Substitutions at the interface between a nanobody and an HTH crp-type domain

The binder covered a largely helical surface of an HTH crp-type domain-containing protein from Vibrionaceae, where leucines lay among lysines and arginines and adjoining loops extended the site. All structures and outcomes were computed rather than measured, with each substitution judged from a predicted complex.

Target sequence: MLKNEFRVAKLLLLVSRLNGMPNELNPILYTQDKLAHLSRCTRQTLSRSLQQLAKEGMIEIGYRRIDIINERKLNTFISEGLAR

Starting nanobody (VHH): EVQLLESGGGEVQPGGSLRLSCAASGSTFDTEFSSWYRQAPGKQREWVSTIVLGEEPRYAESVKGRFTISRDNAKNTLYLQMSSLRAEDTAVYYCARLFADESRGGDFGLYWGQGTLVTVKP

Co-folded model of the target and the binder:
């Protein structure tokens, strides 16, 4: 089982690519409750994972919106999680 | 292993209707995120619609009002009801679905079907 922060990161990347034009990163416009449900974790755990990703400069958390701001770093983070 | 099987494509006259299906098999976990894409010959794959359970469906502007995405959770099947079809809707239609892969410790996987051809005659 992947750690929650890696699962959340992978979900964000996949959702951003499936929610519009396929070769673009689209804004993530789902609530944190929905994202927690999709990633199979609690709202509190989801929020903690998002804050960590934001602190490390991979995403930006806005009002009812999440943007991936450094796709390359996010991909590297996900790859390291899969290697564990 | 998850397999997606699209069906329902075919030839139709302008203004006609078709319903596409995308059945999933081989999964013990059903994800709530599902999309349709299409690719016309010589063009980039284009987003058509996305449904997330509990959310309003989303549509590309070019199909809004003419296409309806839905799912049958009991059958783990995704649908695209297409009406008022136009020549520019001619394309191979692909379903894309997000599943948690139990064989990989619940890691997410993006799965694509093989596609079903829709031809709207000029």
């Amino acid at each position: 089982m992947l750690k929650n922060e890696f699962r959340v990161a992978k979900l964000l990347l996949l959702v951003s690519r499936l929610n519009g034009m396929p070769n673009e990163l689209n804004p993530i416009l789902y609530t944190q409750d929905k994202l927690a449900h999709l990633s199979r974790c609690t709202r509190q755990t989801l929020s903690r994972s998002l804050q960590q990703l934001a602190k490390e400069g991979m995403i930006e958390i806005g009002y009812r919106r999440i943007d991936i701001i450094n796709e390359r770093k996010l991909n590297t983070f996900i790859s390291e999680g899969l290697a564990r | 292993e998850v397999q997606l099987l699209e069906s329902g494509g075919g030839e139709v006259q302008p203004g006609g209707s078709l319903r596409l299906s995308c059945a999933a098999s081989g999964s013990t976990f059903d994800t709530e995120f599902s999309s349709w894409y299409r690719q016309a010959p010589g063009k980039q794959r284009e987003w058509v619609s996305t449904i997330v359970l509990g959310e309003e469906p989303r549509y590309a502007e070019s199909v809004k009002g003419r296409f309806t995405i839905s799912r049958d959770n009991a059958k783990n099947t995704l649908y695209l009801q297409m009406s008022s079809l136009r020549a520019e809707d001619t394309a191979v239609y692909y379903c894309a679905r997000l599943f948690a892969d139990e064989s990989r410790g619940g890691d997410f996987g993006l799965y694509w079907g093989q596609g079903t051809l829709v031809t709207v005659k000029p």

Numbering ran sequentially along each chain and followed no antibody scheme. Each trial modified the best design so far, the incumbent, which was replaced only by an improvement.

Trial 1. Following T31L+R58K, the predicted complex was about as stable as the starting one. Leu31 in CDR1 gained packing against target Leu38. In CDR2, Arg58 had hydrogen-bonded to target Asn19, which lysine only grazed, and binder Glu32 lost its bonds to target Lys34 and His37. Gains and losses may have cancelled.

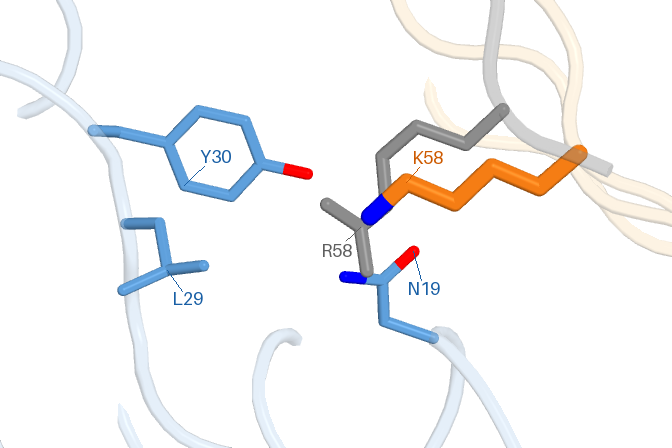
R58K is shown with the old side chain in gray, the new one in orange, and target Asn19, Leu29 and Tyr30 in blue. Here and below, any dashes link polar atoms that lie close in one sampled model; the text follows the consensus of the predictions, so the two can differ.

Trial 2. The predicted effect of S35E+D107T was reduced target engagement. Ser35 in CDR1 had hydrogen-bonded to the backbone of target Leu18, and Asp107 in CDR3 had formed a salt bridge with target Lys10. Glutamate may have been too large for the serine's place, but no reliable pose emerged to show either new side chain's contacts.

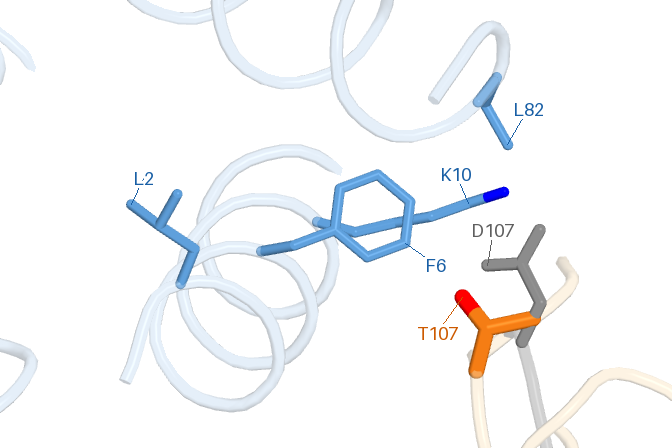
D107T is shown with target Leu2, Phe6, Lys10 and Leu82.

Trial 3. When R58Y+A100D was introduced, modelled binding held steady. Binder position 58 exchanged its hydrogen bond to target Asn19 for packing against target Tyr30. Asp100 in CDR3 formed salt bridges with target Arg7 and Arg40, while binder Glu102 lost its own to Arg40, so one acid may partly have replaced another.

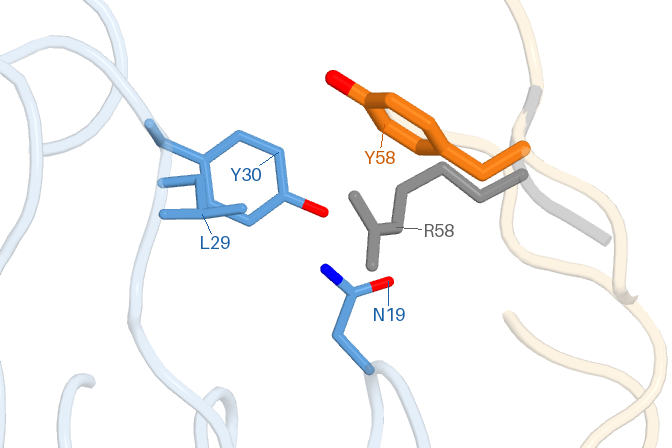
R58Y is shown with target Asn19, Leu29 and Tyr30.

Trial 4. F33V+A96I was flagged as possibly neutral for predicted affinity. Phe33 in CDR1 had rested against target Val15, Leu18 and Tyr30, whereas valine met Leu18 and Leu38. Ile96 in CDR3 packed against target Leu18, but framework Tyr37 stopped doing so, and binder Arg58 lost its hydrogen bond.

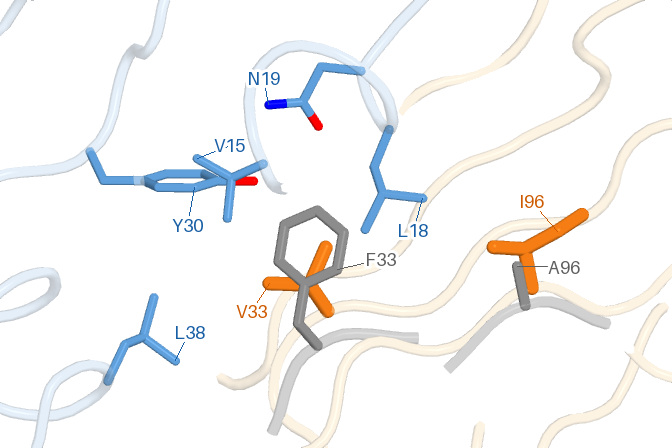
F33V+A96I is shown with target Val15, Leu18, Tyr30 and Leu38.

Trial 5. Following F33V+F108L, the modelled complex was about equally stable. Binder Val33 again met target Leu18 and Leu38. Phe108 in CDR3 had lain against target Arg7, Lys10, Leu11, Leu38 and Ser39, while leucine kept only the Leu11 packing and a backbone hydrogen bond to Lys10. The aromatic ring therefore appeared dispensable.

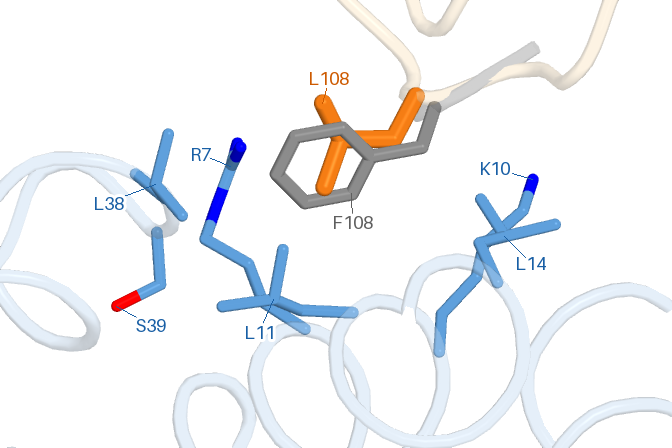
F108L is shown with target Arg7, Lys10, Leu11 and Leu38.

Trial 6. S35R+R58G reduced computed engagement relative to the incumbent. It removed the side chains that had hydrogen-bonded to target Leu18 and Asn19, and the binder could not be placed with confidence. Because loss of the Asn19 bond had been tolerated earlier, a long, charged residue at binder position 35 was the likelier cause, although glycine may have contributed.

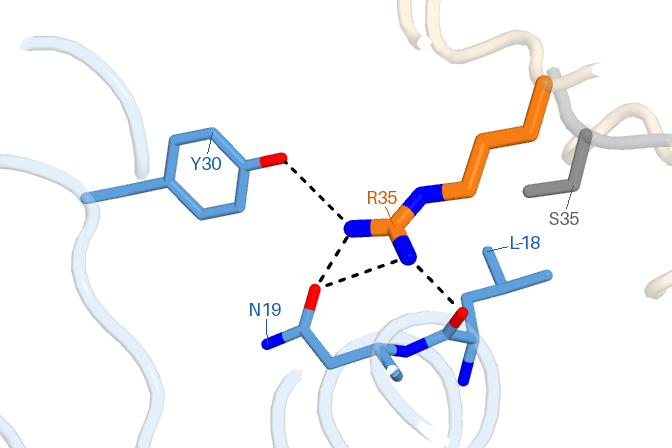
S35R is shown with target Leu18, Asn19 and Tyr30.

Trial 7. When L53W was introduced, predicted binding changed little. This CDR2 position kept its backbone hydrogen bond to target Lys34, and the indole added packing against target Lys34 and His37. Binder Glu32 and Glu102 lost their salt bridges, possibly offsetting the added surface.

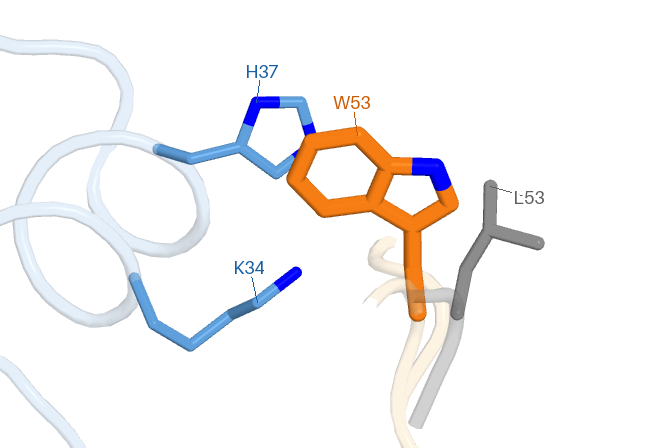
L53W is shown with target Lys34 and His37.

Trial 8. F33L+G105Y registered as a possible tie in computed affinity. Binder Leu33 preserved the phenylalanine's packing against target Val15, Leu18 and Tyr30. Tyr105 in CDR3, like the glycine before it, only skimmed the target, so its ring apparently added little.

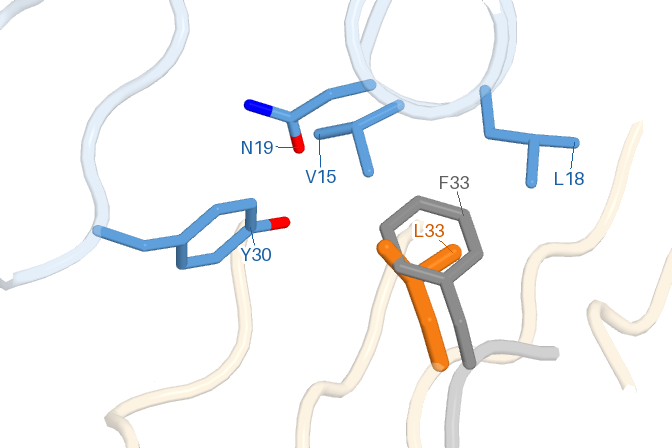
F33L is shown with target Val15, Leu18, Asn19 and Tyr30.

Trial 9. Following E55D+F108R, the complex was predicted to be less stable. The pose was too uncertain to assign contacts. Arginine at binder position 108 would have brought a positive charge near target Leu11, Arg7 and Lys10, a plausible mismatch. Shortening CDR2 Glu55, which had leaned on target Tyr30, could also have mattered.

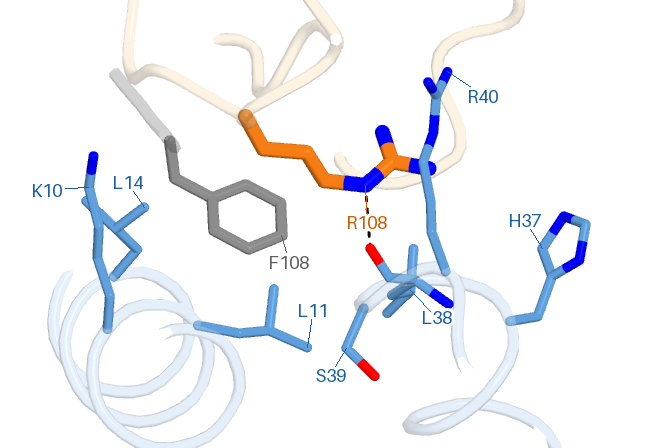
F108R is shown with target Lys10, Leu11, Leu14 and Leu38.

Trial 10. The effect of A100G+F108D was lower predicted engagement. Again no dependable pose was obtained. Binder Ala100 had scarcely reached target Arg40, so the loss of Phe108 from the binder was the stronger suspect. Both charges at position 108 had now accompanied a decline, suggesting that the site needed a nonpolar group despite its basic neighbors.

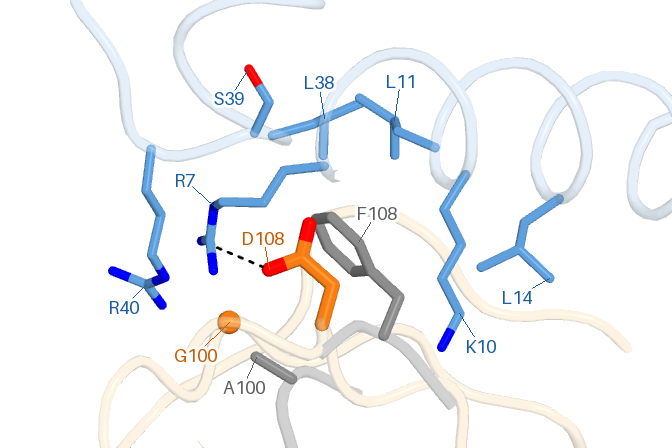
A100G+F108D is shown with target Arg7, Lys10, Leu11, Leu38 and Arg40.

Trial 11. When L53I was introduced, modelled binding stayed level. The backbone hydrogen bond to target Lys34 persisted, as it had with leucine and tryptophan. A contact made through the main chain would explain this tolerance of side-chain shape.

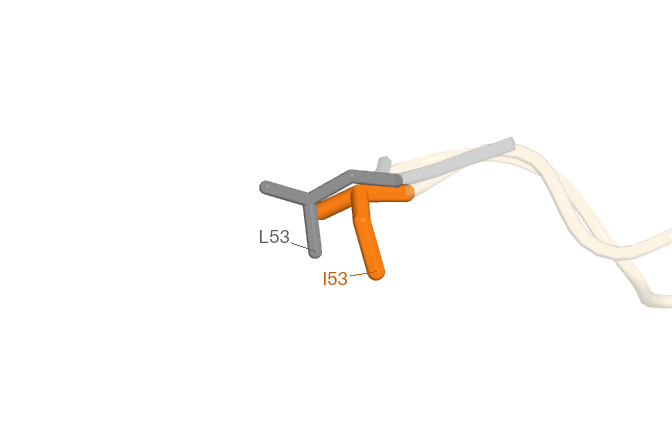
L53I is shown with no target residue near enough to be drawn.

Trial 12. E102D+F108I was flagged as possibly leaving predicted affinity unchanged. In CDR3, the shorter Asp102 kept the salt bridge to target Arg40, and Ile108 retained packing against target Arg7, Leu11 and Ser39. Both substitutions conserved the original acidic or nonpolar character, which may explain the tie.

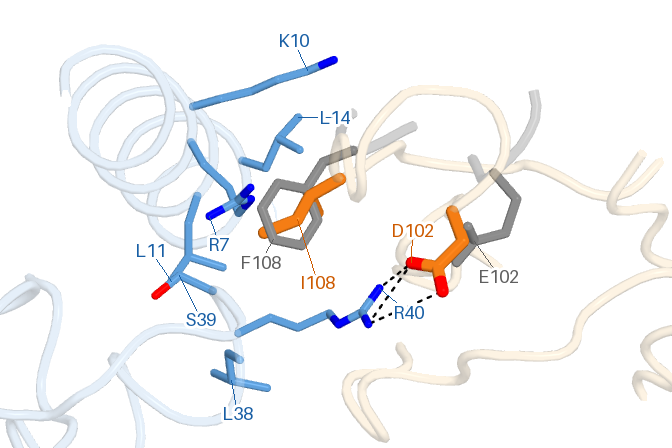
E102D+F108I is shown with target Arg7, Leu11, Ser39 and Arg40.

Trial 13. Following D107M+G109D, the predicted complex was more stable, and this design became the incumbent. Binder Asp107 had touched target Leu2 and paired with Lys10. Methionine gave up the salt bridge but packed against target Leu2, Phe6, Lys10 and Leu82, and binder Gly105 gained a main-chain hydrogen bond to Leu2. Binder Asp109 only brushed target Lys10 and Leu14. Covering the nonpolar patch probably outweighed several lost polar bonds, although neither substitution was tested alone.

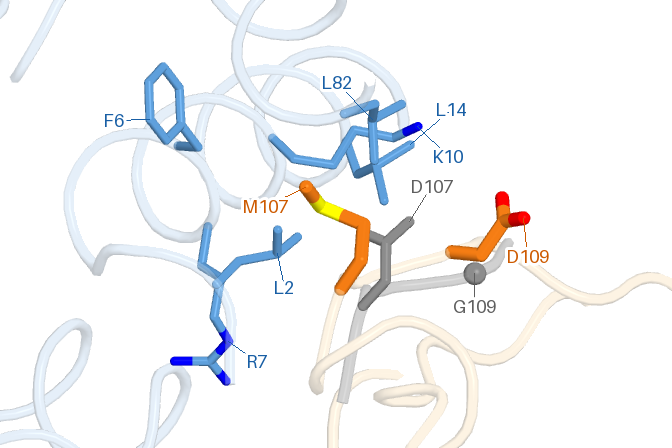
D107M+G109D is shown with target Leu2, Phe6, Lys10, Leu14 and Leu82.

Trial 14. L98N+G105L sharply reduced modelled engagement. Leu98 in CDR3 had packed against target Leu14, whereas the polar asparagine held no lasting contact. Binder position 105 traded its backbone bond with target Leu2 for one with Lys10, and the pose shifted. Lost hydrophobic packing, lost glycine flexibility or both could have been responsible.

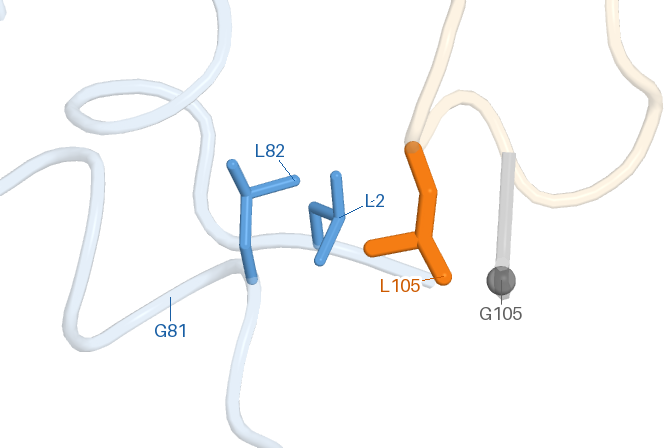
G105L is shown near target Leu2, Gly81 and Leu82, with the old binder laid onto the new pose.

Trial 15. When A100Y+F108I was introduced, predicted binding improved, and both substitutions were carried forward. Binder Ala100 had made no consistent contact, but tyrosine packed against target Leu38 and Arg40 and hydrogen-bonded to the Leu38 backbone. Binder Ile108 kept the contacts with target Arg7 and Leu11, exchanged Leu38 and Ser39 for Leu14, and restored the backbone bond to Lys10. The tie in trial 12 pointed toward the tyrosine as the source of the gain, but that comparison involved a different background and partner substitution.

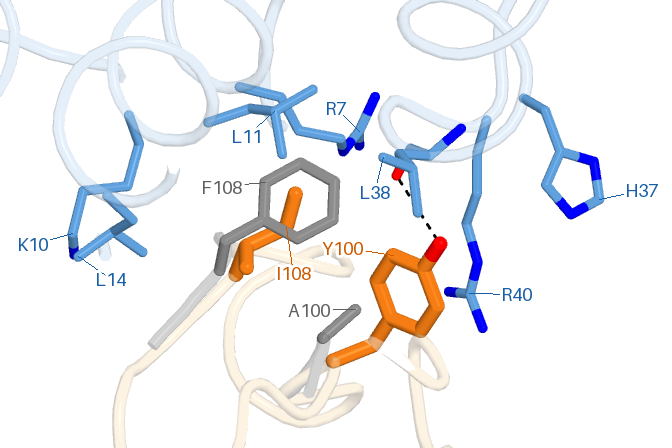
A100Y+F108I is shown with target Arg7, Leu11, Leu14, Leu38 and Arg40.

Trial 16. L98A+E102Y was flagged for a large loss of predicted affinity. Binder Leu98 had bridged target Leu14 and Leu18, and alanine held on to neither. Binder Tyr102 replaced the salt bridge to target Arg40 with a hydrogen bond. As in trial 14, removing the leucine coincided with a steep decline, though the lost charge may have shared in it.

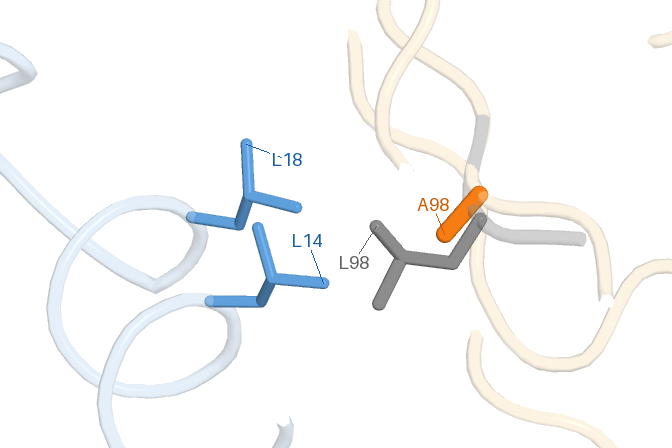
L98A is shown with target Leu14 and Leu18.

Trial 17. Following F33V alone, the modelled complex was more stable, and the substitution entered the incumbent. Valine packed only against target Leu38, where phenylalanine had met target Val15, Leu18 and Tyr30, so the contacts did not explain the gain. The ties in trials 4 and 5 suggested that the benefit either depended on the remodelled CDR3 or had been masked by the accompanying substitutions.

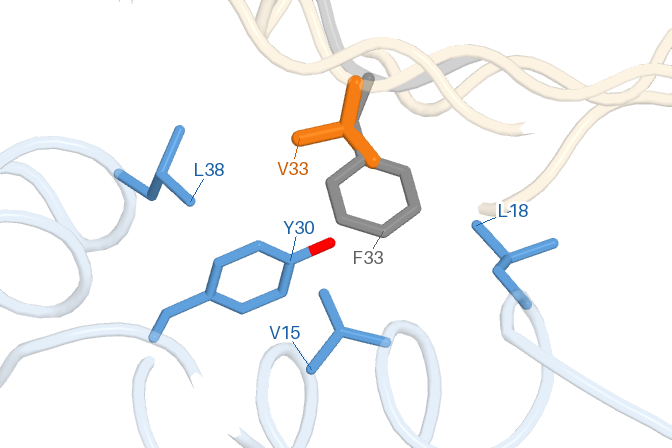
F33V is shown with target Val15, Leu18, Tyr30 and Leu38.

Trial 18. The predicted effect of M107Y was greatly reduced engagement. Methionine had nestled among target Leu2, Phe6, Lys10 and Leu82, whereas tyrosine merely grazed Lys10. Binder Tyr100 also lost its hold on target Leu38. This single substitution isolated the importance of position 107, where a flexible chain apparently fitted a space that the rigid ring could not.

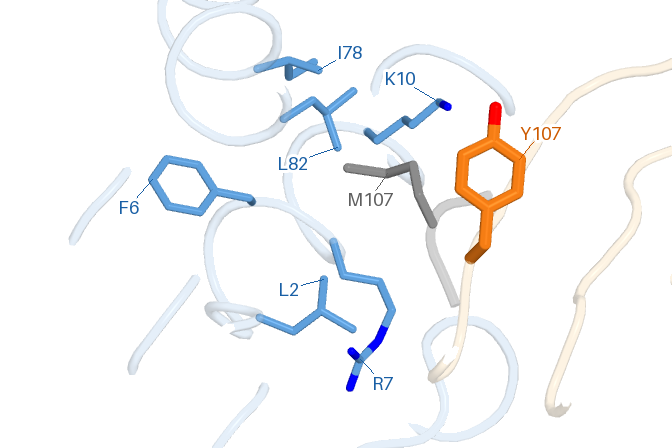
M107Y is shown with target Leu2, Phe6, Lys10, Ile78 and Leu82.

Trial 19. When E55V+E102Y was introduced, computed binding declined steeply. Binder Val55 kept the glutamate's packing against target Tyr30 and Lys34, but binder Tyr102 lost the salt bridge and hardly reached target Arg40. Binder Gly105, Gly106 and Ile108 also lost contacts with target Arg7. E102Y had now featured in two large losses, yet the bridge had disappeared harmlessly in trial 7. The tyrosine's bulk, or the removal of two acids facing a basic surface, may therefore have mattered too.

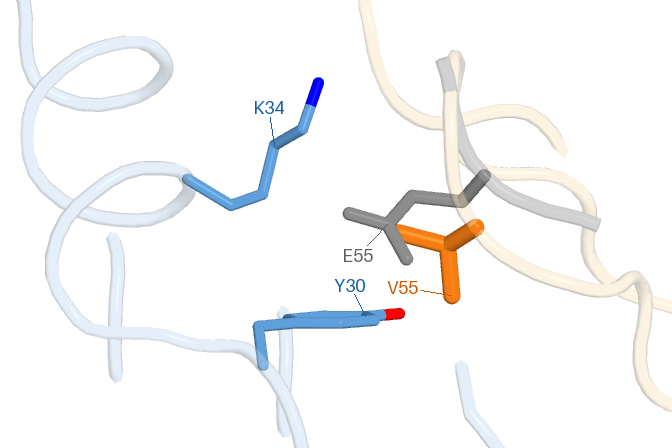
E55V is shown with target Tyr30 and Lys34.

The best design was the incumbent from trial 17, carrying F33V+A100Y+D107M+F108I+G109D. It was predicted to bind far better than the starting nanobody, with moderate confidence in its modelled interface.

Final nanobody: EVQLLESGGGEVQPGGSLRLSCAASGSTFDTEVSSWYRQAPGKQREWVSTIVLGEEPRYAESVKGRFTISRDNAKNTLYLQMSSLRAEDTAVYYCARLFYDESRGGMIDLYWGQGTLVTVKP

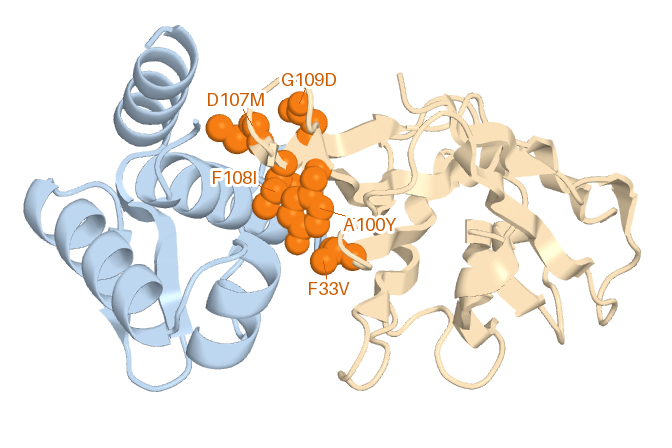
The final complex is shown with the target in pale blue, the binder in pale orange, and the side chains that differ from the start as orange spheres.

Overall, the predictions favored a binder whose CDR3 covered the target's nonpolar patches with side chains of fitting shape. These were a flexible Met107 against target Leu2, Phe6 and Leu82, a nonpolar residue at 108 against target Leu11, Leu98 across target Leu14 and Leu18, and Tyr100 over target Leu38 and Arg40. With that loop in place, valine was preferred to phenylalanine at binder position 33. Acids at binder positions 102 and 109 paired with target Arg40 and Lys10, while binder Tyr37 and Thr50 hydrogen-bonded to the target backbone at Arg17 and Leu18. Binder positions 53 and 58 accepted several side chains.

The predictions most directly disfavored tyrosine at binder position 107. On the less certain evidence of paired substitutions, they also argued against a charge at 108, a long charged residue at 35, a small or polar residue at 98, and tyrosine at 102.